Designing a minibinder for bacterial acyl carrier protein

The target is a bacterial acyl carrier protein: MSSELRDKIIQFIYDEYVDDGTEVDDNTPLISSGLVDSFSMVSLKMYLEQEFEIEIDDDEASTEEFETVSRIQSLVNRKLQERQ

The starting binder is: NHLTREEQERQFIRESRGKFDAVEAKAKASGNKMSREEVRKELEKFVPEVPDEFKDIFLLMIRLWIPFFFALQ

Here is the predicted structure of the unmutated complex.
Amino acid sequence: MSSELRDKIIQFIYDEYVDDGTEVDDNTPLISSGLVDSFSMVSLKMYLEQEFEIEIDDDEASTEEFETVSRIQSLVNRKLQERQ
Amino acid sequence: NHLTREEQERQFIRESRGKFDAVEAKAKASGNKMSREEVRKELEKFVPEVPDEFKDIFLLMIRLWIPFFFALQ
């Protein structure tokens, strides 16, 4: 269902934060590895809200929720279902 | 030239890094003896100078930055 969503998230991370050939898949640690820092988390939250027309609460923008592409995808899917 | 709201927000995030660098430098000068609460208070001293439209972004930056800073000790 969400391969388009997954691809957009992965592409944003590659465009913004990966320039050395590091491979990012669904389970690559983003936060604990240092690939995405705290300023990048703010930028990523804003990208997701704008791209998918959702609202992510500040409490939901946590290191646990943004640790992997898989977790981010789950968050976005939940927000899209709530948008009704 | 006119920046979109999104571009203005990203520019604000980039420009705000210096404030966090300043507080980090203060913590290092103290011998890394500043508590999380003291660091938060130092960062919050910048809030009055943040434009109203970016205050929520800045507060989120503080909230997310502090755990990263202390984890990297």
């Amino acid at each position: 269902m969400s391969s388009e969503l997954r691809d957009k998230i992965i592409q944003f991370i590659y465009d913004e934060y990966v320039d050395d050939g590091t491979e990012v898949d669904d389970n690559t640690p983003l936060i604990s590895s240092g690939l995405v820092d705290s300023f990048s988390m703010v930028s990523l939250k804003m990208y997701l809200e704008q791209e998918f027309e959702i609202e992510i609460d500040d409490d939901e923008a946590s290191t646990e929720e943004f640790e992997t592409v898989s977790r981010i995808q789950s968050l976005v899917n939940r927000k899209l279902q709530e948008r009704q | 030239n006119h920046l979109t709201r999104e571009e203005q927000e990203r520019q604000f995030i980039r420009e705000s890094r210096g404030k966090f660098d300043a507080v980090e430098a203060k913590a290092k000068a103290s011998g890394n003896k500043m508590s999380r609460e003291e660091v938060r208070k130092e960062l919050e001293k910048f809030v009055p100078e943040v434009p109203d439209e970016f205050k929520d972004i800045f507060l989120l930056m503080i909230r997310l930055w502090i755990p990263f800073f202390f984890a990297l000790q």

Every structure and binding outcome here is a prediction from a computed model, and none is measured.

1. Could Lys41Ala/Trp65Phe boost binding? In the binder, Lys41 on helix 2 has no steady target contact, while Trp65 on helix 3 rests against target Phe39. Prediction: No, binding likely stays level. Phe65 still meets Phe39, so a smaller ring seems sufficient in this pose. The starting design remains the current lead.

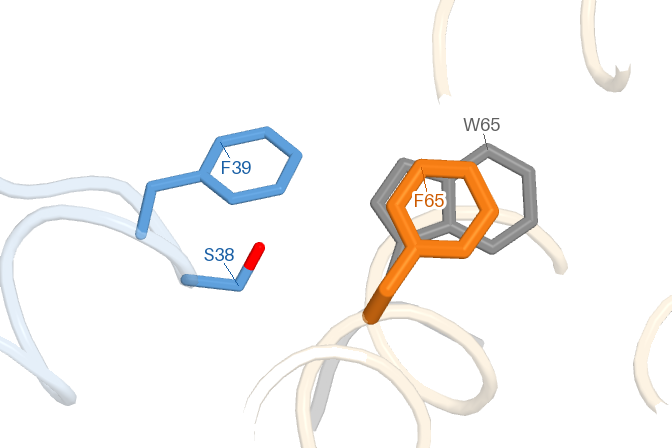
Trp65Phe near target Ser38 and Phe39, with the old side chain gray, the new one orange and target residues blue. The close-ups each come from a single predicted structure, whose polar contacts are dashed; some don't hold up in repeat predictions, and the text doesn't count them.

2. Should we worry that Glu9Val/Arg17Leu might wreck binding? On binder helix 1, Glu9 touches target Met46, while Arg17 forms a salt bridge with target Asp37 and leans on Phe39. Prediction: Yes, binding is expected to worsen greatly. No reliable pose emerges. Losing the charge pair is a plausible cause, but neither mutation is tested alone.

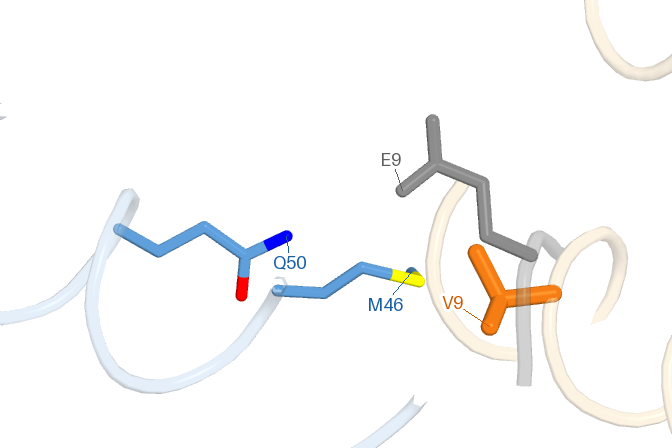
Glu9Val laid onto the earlier pose, near target Met46 and Gln50.

3. Which way does Pro67Met shift affinity? Pro67, on binder helix 3, has no lasting target contact. Prediction: Upward; affinity likely rises. Met67 reaches target Ser62 and Thr63, and removing a proline may also steady the helix. This design becomes the current lead.

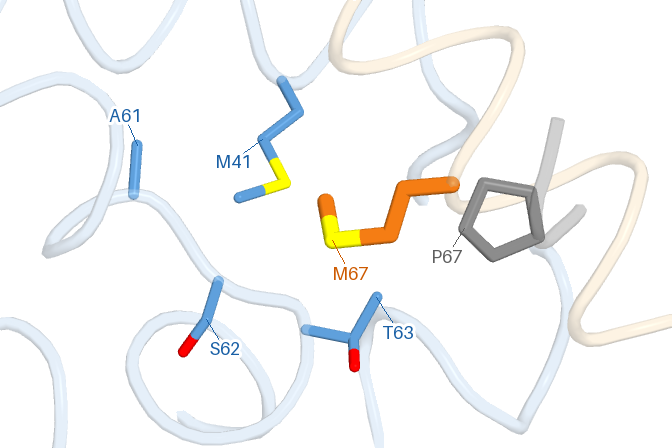
Pro67Met with target Met41, Ala61, Ser62 and Thr63.

4. Is Glu6Pro/Phe69Tyr an upgrade? Glu6, early in binder helix 1, lies against target Gln50; Phe69 on helix 3 has no steady partner. Prediction: Yes, a large upgrade, making this the current lead. Pro6 only grazes Gln50, while Tyr69 gains a backbone hydrogen bond with target Ser38. The pose shifts: binder Arg14 replaces Arg10 in a salt bridge to target Glu16, binder Arg17 hydrogen-bonds to target Ser40, and binder Met61 reaches target Met46. This network may explain the gain, though neither mutation can take sole credit.

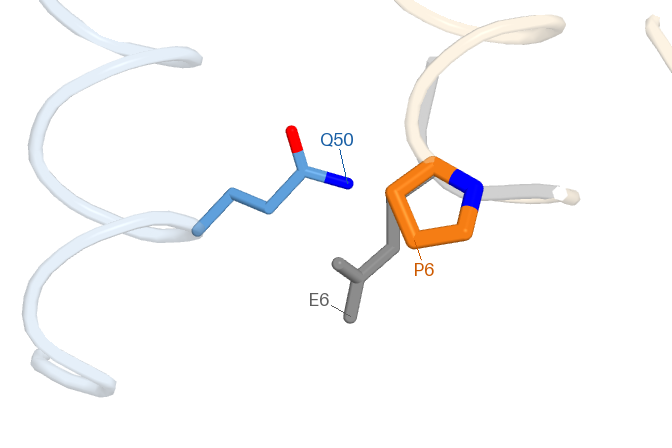
Glu6Pro near target Gln50, with the old binder laid onto the new pose.

5. What does Arg10Met/Leu72Met do to binding? Arg10 on binder helix 1 brushes target Gln50, and Leu72 on helix 3 rests on target Thr63. Prediction: Modelled binding becomes much weaker. Met10 finds target Ser43, Met72 has no steady contact, and the binder shifts. The new links from its Arg14, Arg17 and Met61 disappear, probably accounting for the drop.

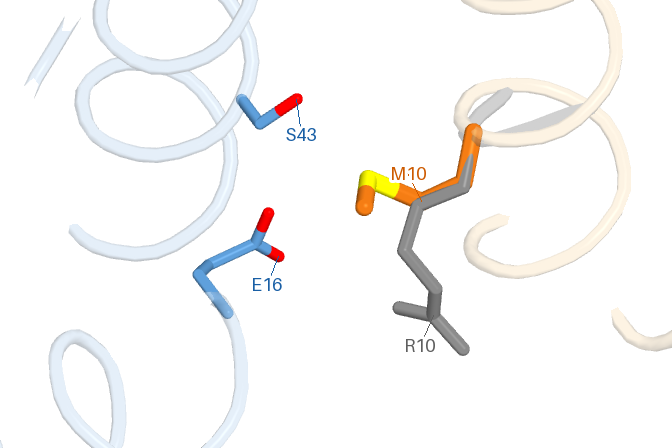
Arg10Met near target Glu16 and Ser43, with the old binder laid onto the new pose.

6. Would a colleague be justified in thinking Arg10Met/Lys19Arg binds more poorly than the current lead? On binder helix 1, Arg10 grazes target Gln50 and Lys19 has no steady contact. Prediction: Yes, computed binding is far poorer. Met10 meets target Phe12, Arg19 stays unengaged, and the same three links vanish as the pose shifts. Suspicion falls on the shared Arg10Met, although it is not isolated.

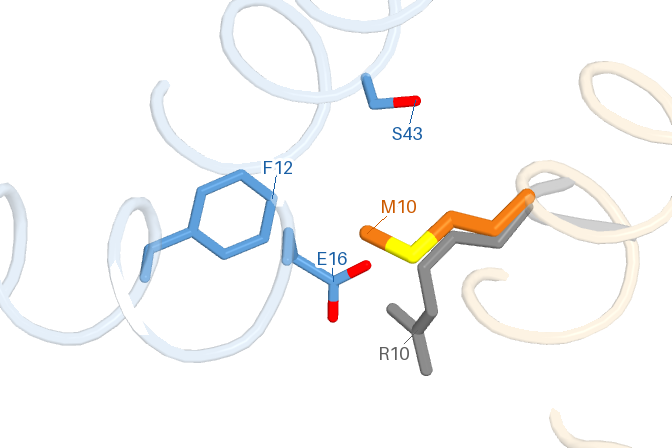
Arg10Met near target Phe12, Glu16 and Ser43, with the old binder laid onto the new pose.

7. Could Lys41Ala/Trp65Phe boost binding in the current lead? Binder Lys41 still lacks a partner, but Trp65 now touches target Ser38, Phe39 and Val42. Prediction: No, it likely reduces binding sharply. Ala41 stays unengaged, Phe65 only skims Ser38 and Phe39, and the shifted binder loses its links to target Glu16 and Ser40. The larger ring seems to matter more than in design 1.

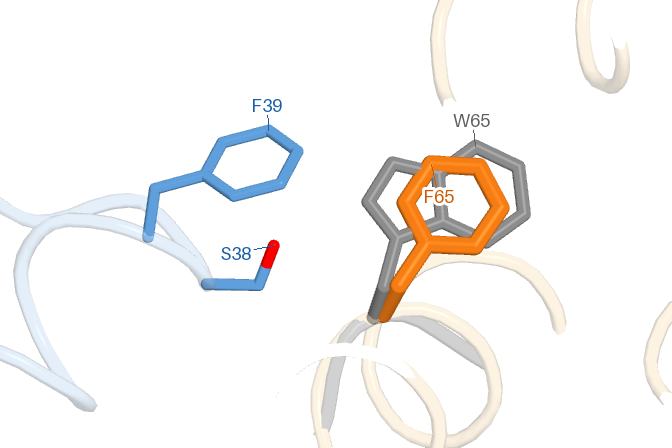
Trp65Phe near target Ser38 and Phe39, with the old binder laid onto the new pose.

8. Should we worry about Trp65Phe alone, which shrinks the binder ring lying against target Ser38, Phe39 and Val42? Prediction: Yes, binding is expected to worsen greatly. Phe65 again makes only glancing contact, and the pose shifts. This mutation suffices for the loss, perhaps because tryptophan's bulk braces this lead in position.

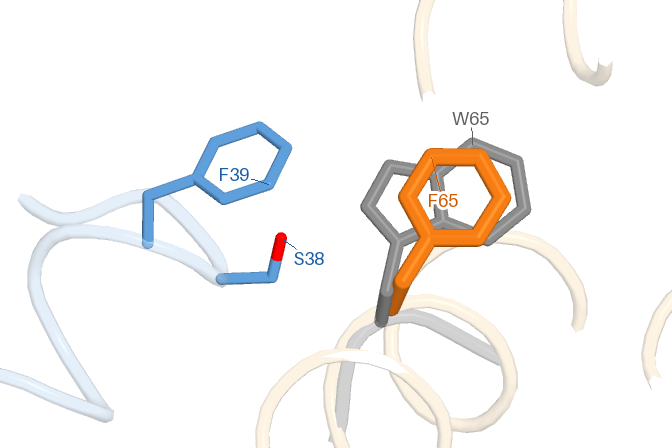
Trp65Phe beside target Ser38 and Phe39, with the old binder laid onto the new pose.

9. In which direction does Arg14Ile/Leu72Ile move affinity? Arg14 on binder helix 1 pairs with target Glu16, and Leu72 touches target Thr63. Prediction: Downward; affinity likely drops steeply. Neither isoleucine holds a contact, and the pose shifts. Binder Arg10 takes over Glu16, apparently without compensating, though the two mutations' effects cannot be separated.

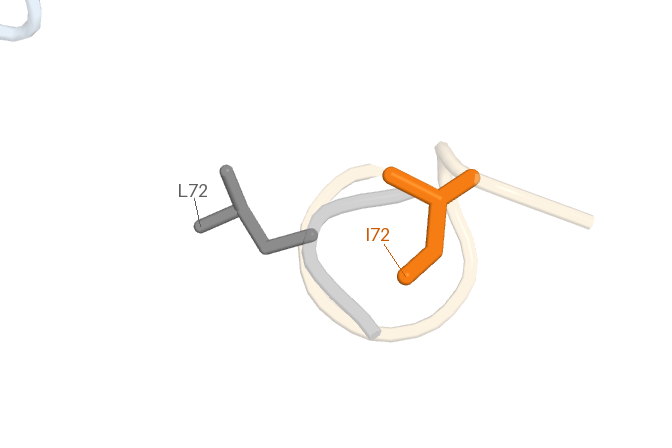
Leu72Ile, with the old binder laid onto the new pose and no target residue close enough to draw.

10. Is Leu60Thr/Met61Asp an upgrade? On binder helix 3, Leu60 brushes target Met46, while Met61 nestles among target Phe39, Val42 and Met46. Prediction: No, a downgrade. Thr60 still grazes Met46, and Asp61 only skims its three neighbors. A short, charged side chain probably suits this greasy patch poorly, though Thr60 may contribute.

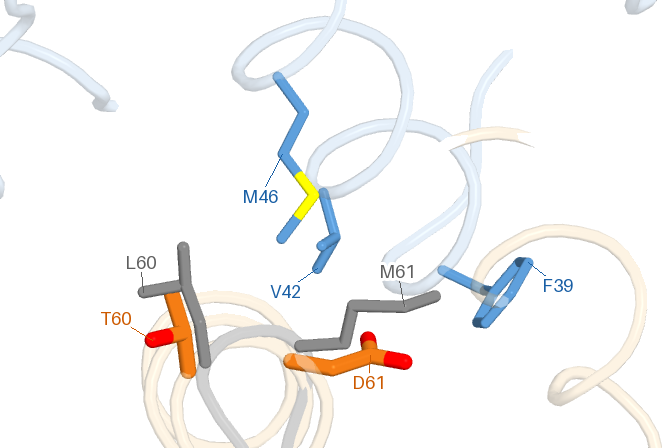
Leu60Thr/Met61Asp with target Phe39, Val42 and Met46.

11. What consequence does Leu64Phe/Tyr69Phe have? On binder helix 3, Leu64 touches target Val42 and Lys45, and Tyr69 has its backbone hydrogen bond with target Ser38. Prediction: Modelled binding becomes weaker. Phe64 adds target Met41 and Ala61, but Phe69 loses contact, and the shifted pose drops the links to target Glu16 and Ser40. Either the missing hydroxyl or the added bulk could be responsible.

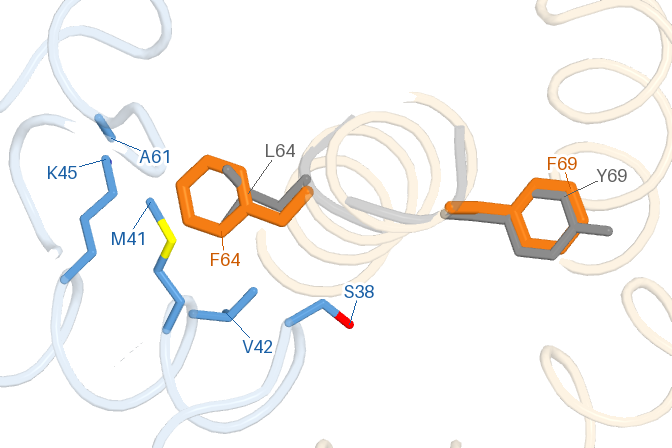
Leu64Phe/Tyr69Phe near target Ser38, Met41, Val42, Lys45 and Ala61, with the old binder laid onto the new pose.

12. Does Gln11Ile/Leu60Glu bind more poorly than the current lead, as a colleague might think? Gln11 on binder helix 1 has no steady contact, and Leu60 grazes target Met46. Prediction: No, it is expected to bind more strongly, and becomes the current lead. Ile11 stays unengaged, while Glu60 settles against Met46. That closer fit may help, but the contacts do not clearly explain the gain or assign it to either mutation.

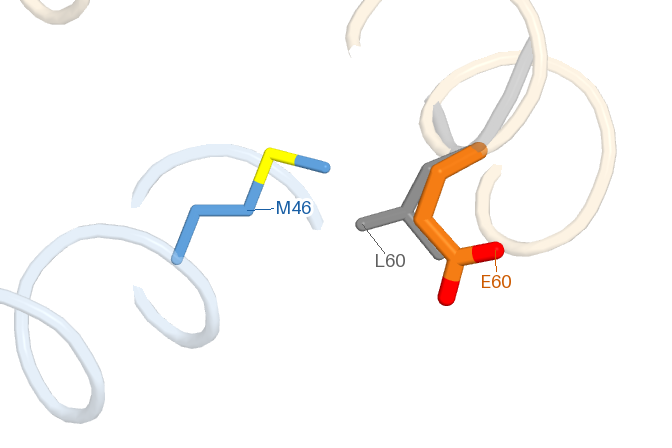
Leu60Glu beside target Met46.

13. Could Ile57Leu boost binding? Ile57 on binder helix 3 lightly touches target Met46. Prediction: No, binding likely stays level. Leu57 sits more fully against Met46, but exchanging these similar hydrophobic side chains seems to add little.

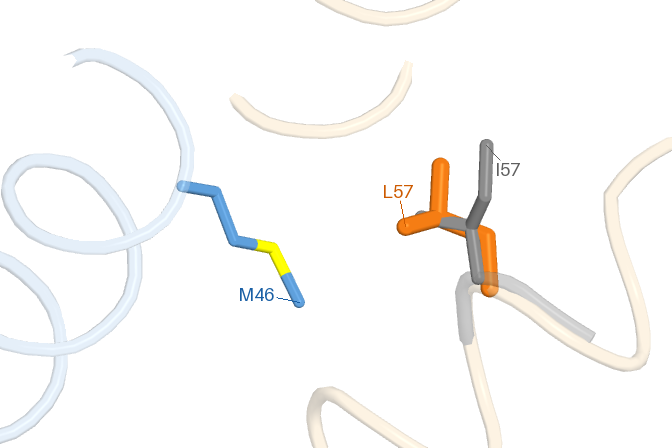
Ile57Leu beside target Met46.

14. Should we fear that Ala22Lys/Leu72Met might wreck binding? Ala22 on binder helix 1 has no steady partner, and Leu72 rests on target Thr63. Prediction: No, it seems to leave modelled binding alone. Lys22 stays unengaged, while Met72 exchanges Thr63 for target Asp37 and Ser38, apparently an even trade.

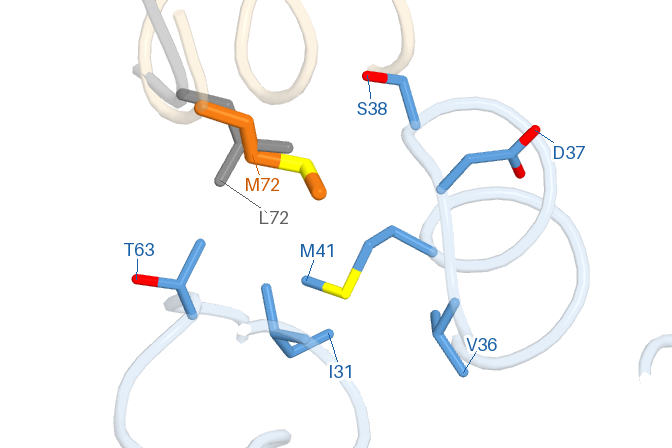
Leu72Met with target Ile31, Val36, Asp37, Ser38, Met41 and Thr63.

15. Which way does Trp65Phe/Leu72Met shift affinity? Binder Trp65 touches target Ser38, Phe39 and Val42, and binder Leu72 touches target Thr63. Prediction: Neither way; affinity is likely about unchanged. Phe65 keeps Ser38 and Phe39, Met72 spans target Asp37, Ser38 and Thr63, and binder Tyr69 trades its hydrogen bond for packing. Unlike in design 8, the pose holds, perhaps supported by Met72 or the inherited Gln11Ile/Leu60Glu.

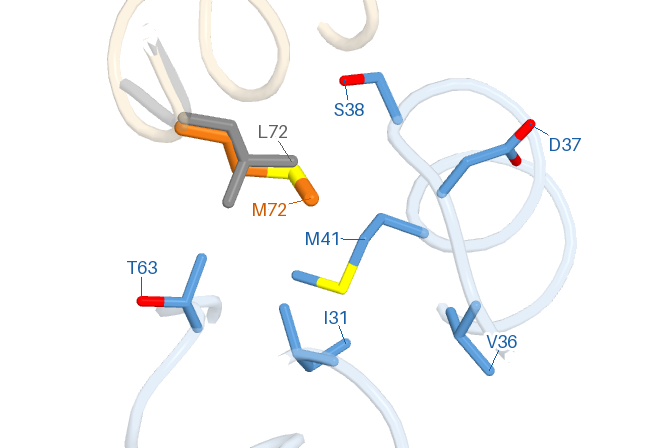
Leu72Met among target residues including Asp37, Ser38 and Thr63.

16. Is Ile13Phe/Phe68Leu an upgrade? Ile13 on binder helix 1 meets target Ser43 and Met46; Phe68 on helix 3 covers target Ser38, Met41, Val42 and Ala61. Prediction: No, a large downgrade. Phe13 keeps only Met46, Leu68 keeps only Met41, and binder Tyr69 loses its hydrogen bond. Both sites stay hydrophobic, so shape probably matters at one or both.

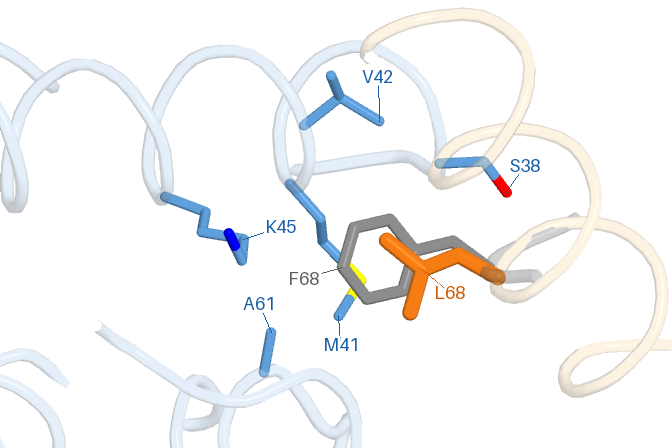
Phe68Leu with target Ser38, Met41, Val42, Lys45 and Ala61.

17. What does Arg10Met/Leu72Met do to the current lead? Binder Arg10 skims target Tyr47, Gln50 and Glu51, and binder Leu72 touches target Thr63. Prediction: Little; computed binding is about the same. Met10 lies against target Phe12, Tyr47 and Gln50, and Met72 adds target Asp37 and Ser38. The contrast with design 5 suggests that Gln11Ile/Leu60Glu makes the pose harder to disturb.

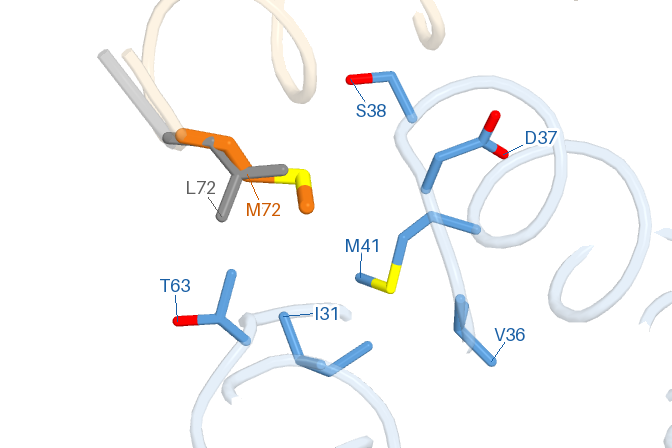
Leu72Met near target residues including Asp37, Ser38 and Thr63.

18. Is a colleague justified in expecting poorer binding from Leu72Met alone, which replaces the binder leucine on target Thr63? Prediction: No, modelled binding is comparable. Met72 keeps Thr63 and adds target Asp37 and Ser38, polar neighbors that may offer methionine little reward.

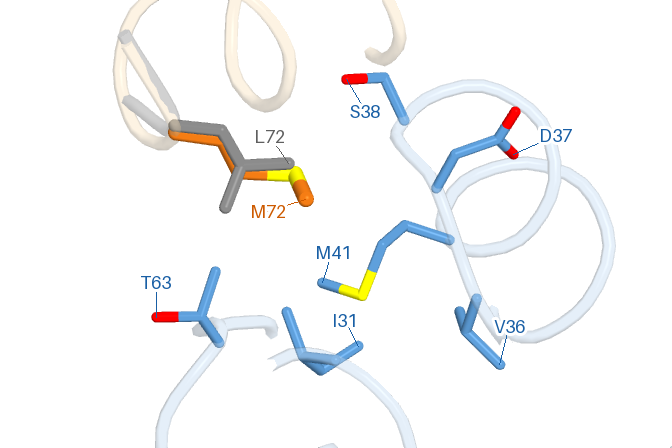
Leu72Met beside target Ile31, Val36, Asp37, Ser38, Met41 and Thr63.

19. Could Ser35Thr/Ile57Leu boost binding? Ser35, in a binder loop, has no steady contact, and Ile57 brushes target Met46. Prediction: No, binding likely stays level. Thr35 remains unengaged and Leu57 rests on Met46, so both changes appear too conservative to matter.

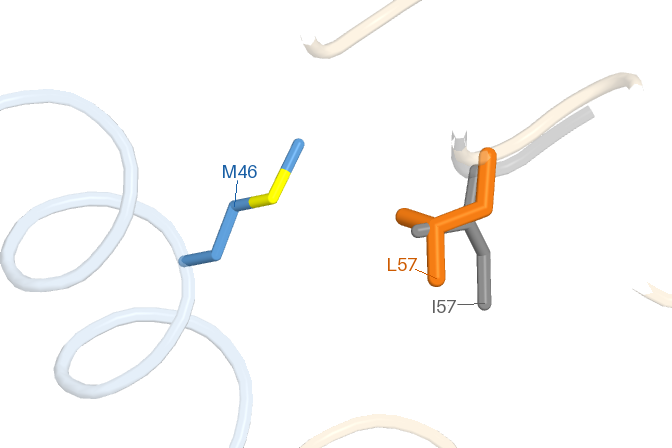
Ile57Leu next to target Met46.

The best overall is design 12, which carries Glu6Pro/Gln11Ile/Leu60Glu/Pro67Met/Phe69Tyr and is predicted to bind far better than the start: NHLTRPEQERIFIRESRGKFDAVEAKAKASGNKMSREEVRKELEKFVPEVPDEFKDIFLEMIRLWIMFYFALQ

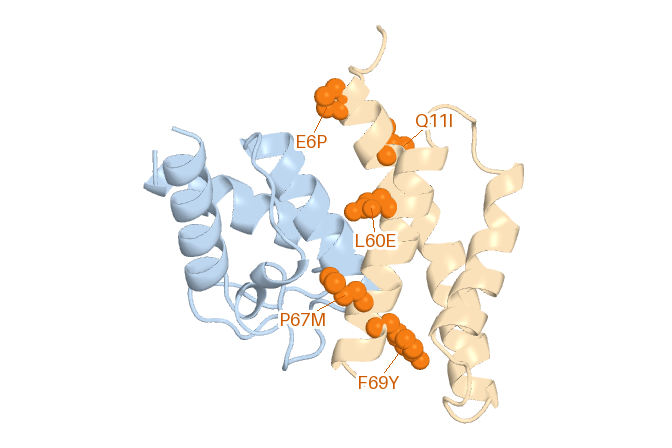
The final complex, with the target pale blue, the binder pale orange and side chains that differ from the start as orange spheres.

The predictions favor a binder that covers target Phe39, Met41, Val42 and Met46 with well-fitted hydrophobic side chains. In the binder, these are nonaromatic Ile13, Met61 and Leu64 and aromatic Phe20, Trp65 and Phe68. Around them, binder Arg14, Arg17 and Arg63 pair with target Glu16, Asp37 and Asp58, respectively, while binder Glu9, Arg17 and Tyr69 hydrogen-bond to target Gln50, Ser40 and Ser38. Methionine is favored over proline at binder position 67, where it finally rests on target Asp58. Binder Pro6 with Tyr69, and Ile11 with Glu60, are supported only as pairs.

The predictions argue against replacing binder Arg14 or Arg17 with hydrophobic residues, putting aspartate at 61, reshaping 13 and 68 together, or enlarging 64 while removing the Tyr69 hydroxyl, although each warning comes from a double mutation. Binder Phe65 and Met10 are tolerated in some backgrounds and accompany large predicted losses in others, so tryptophan and arginine are the safer choices. Extra contacts at binder positions 57 and 72 bring no predicted gain; keeping the hydrophobic fit and its surrounding polar links appears to matter more.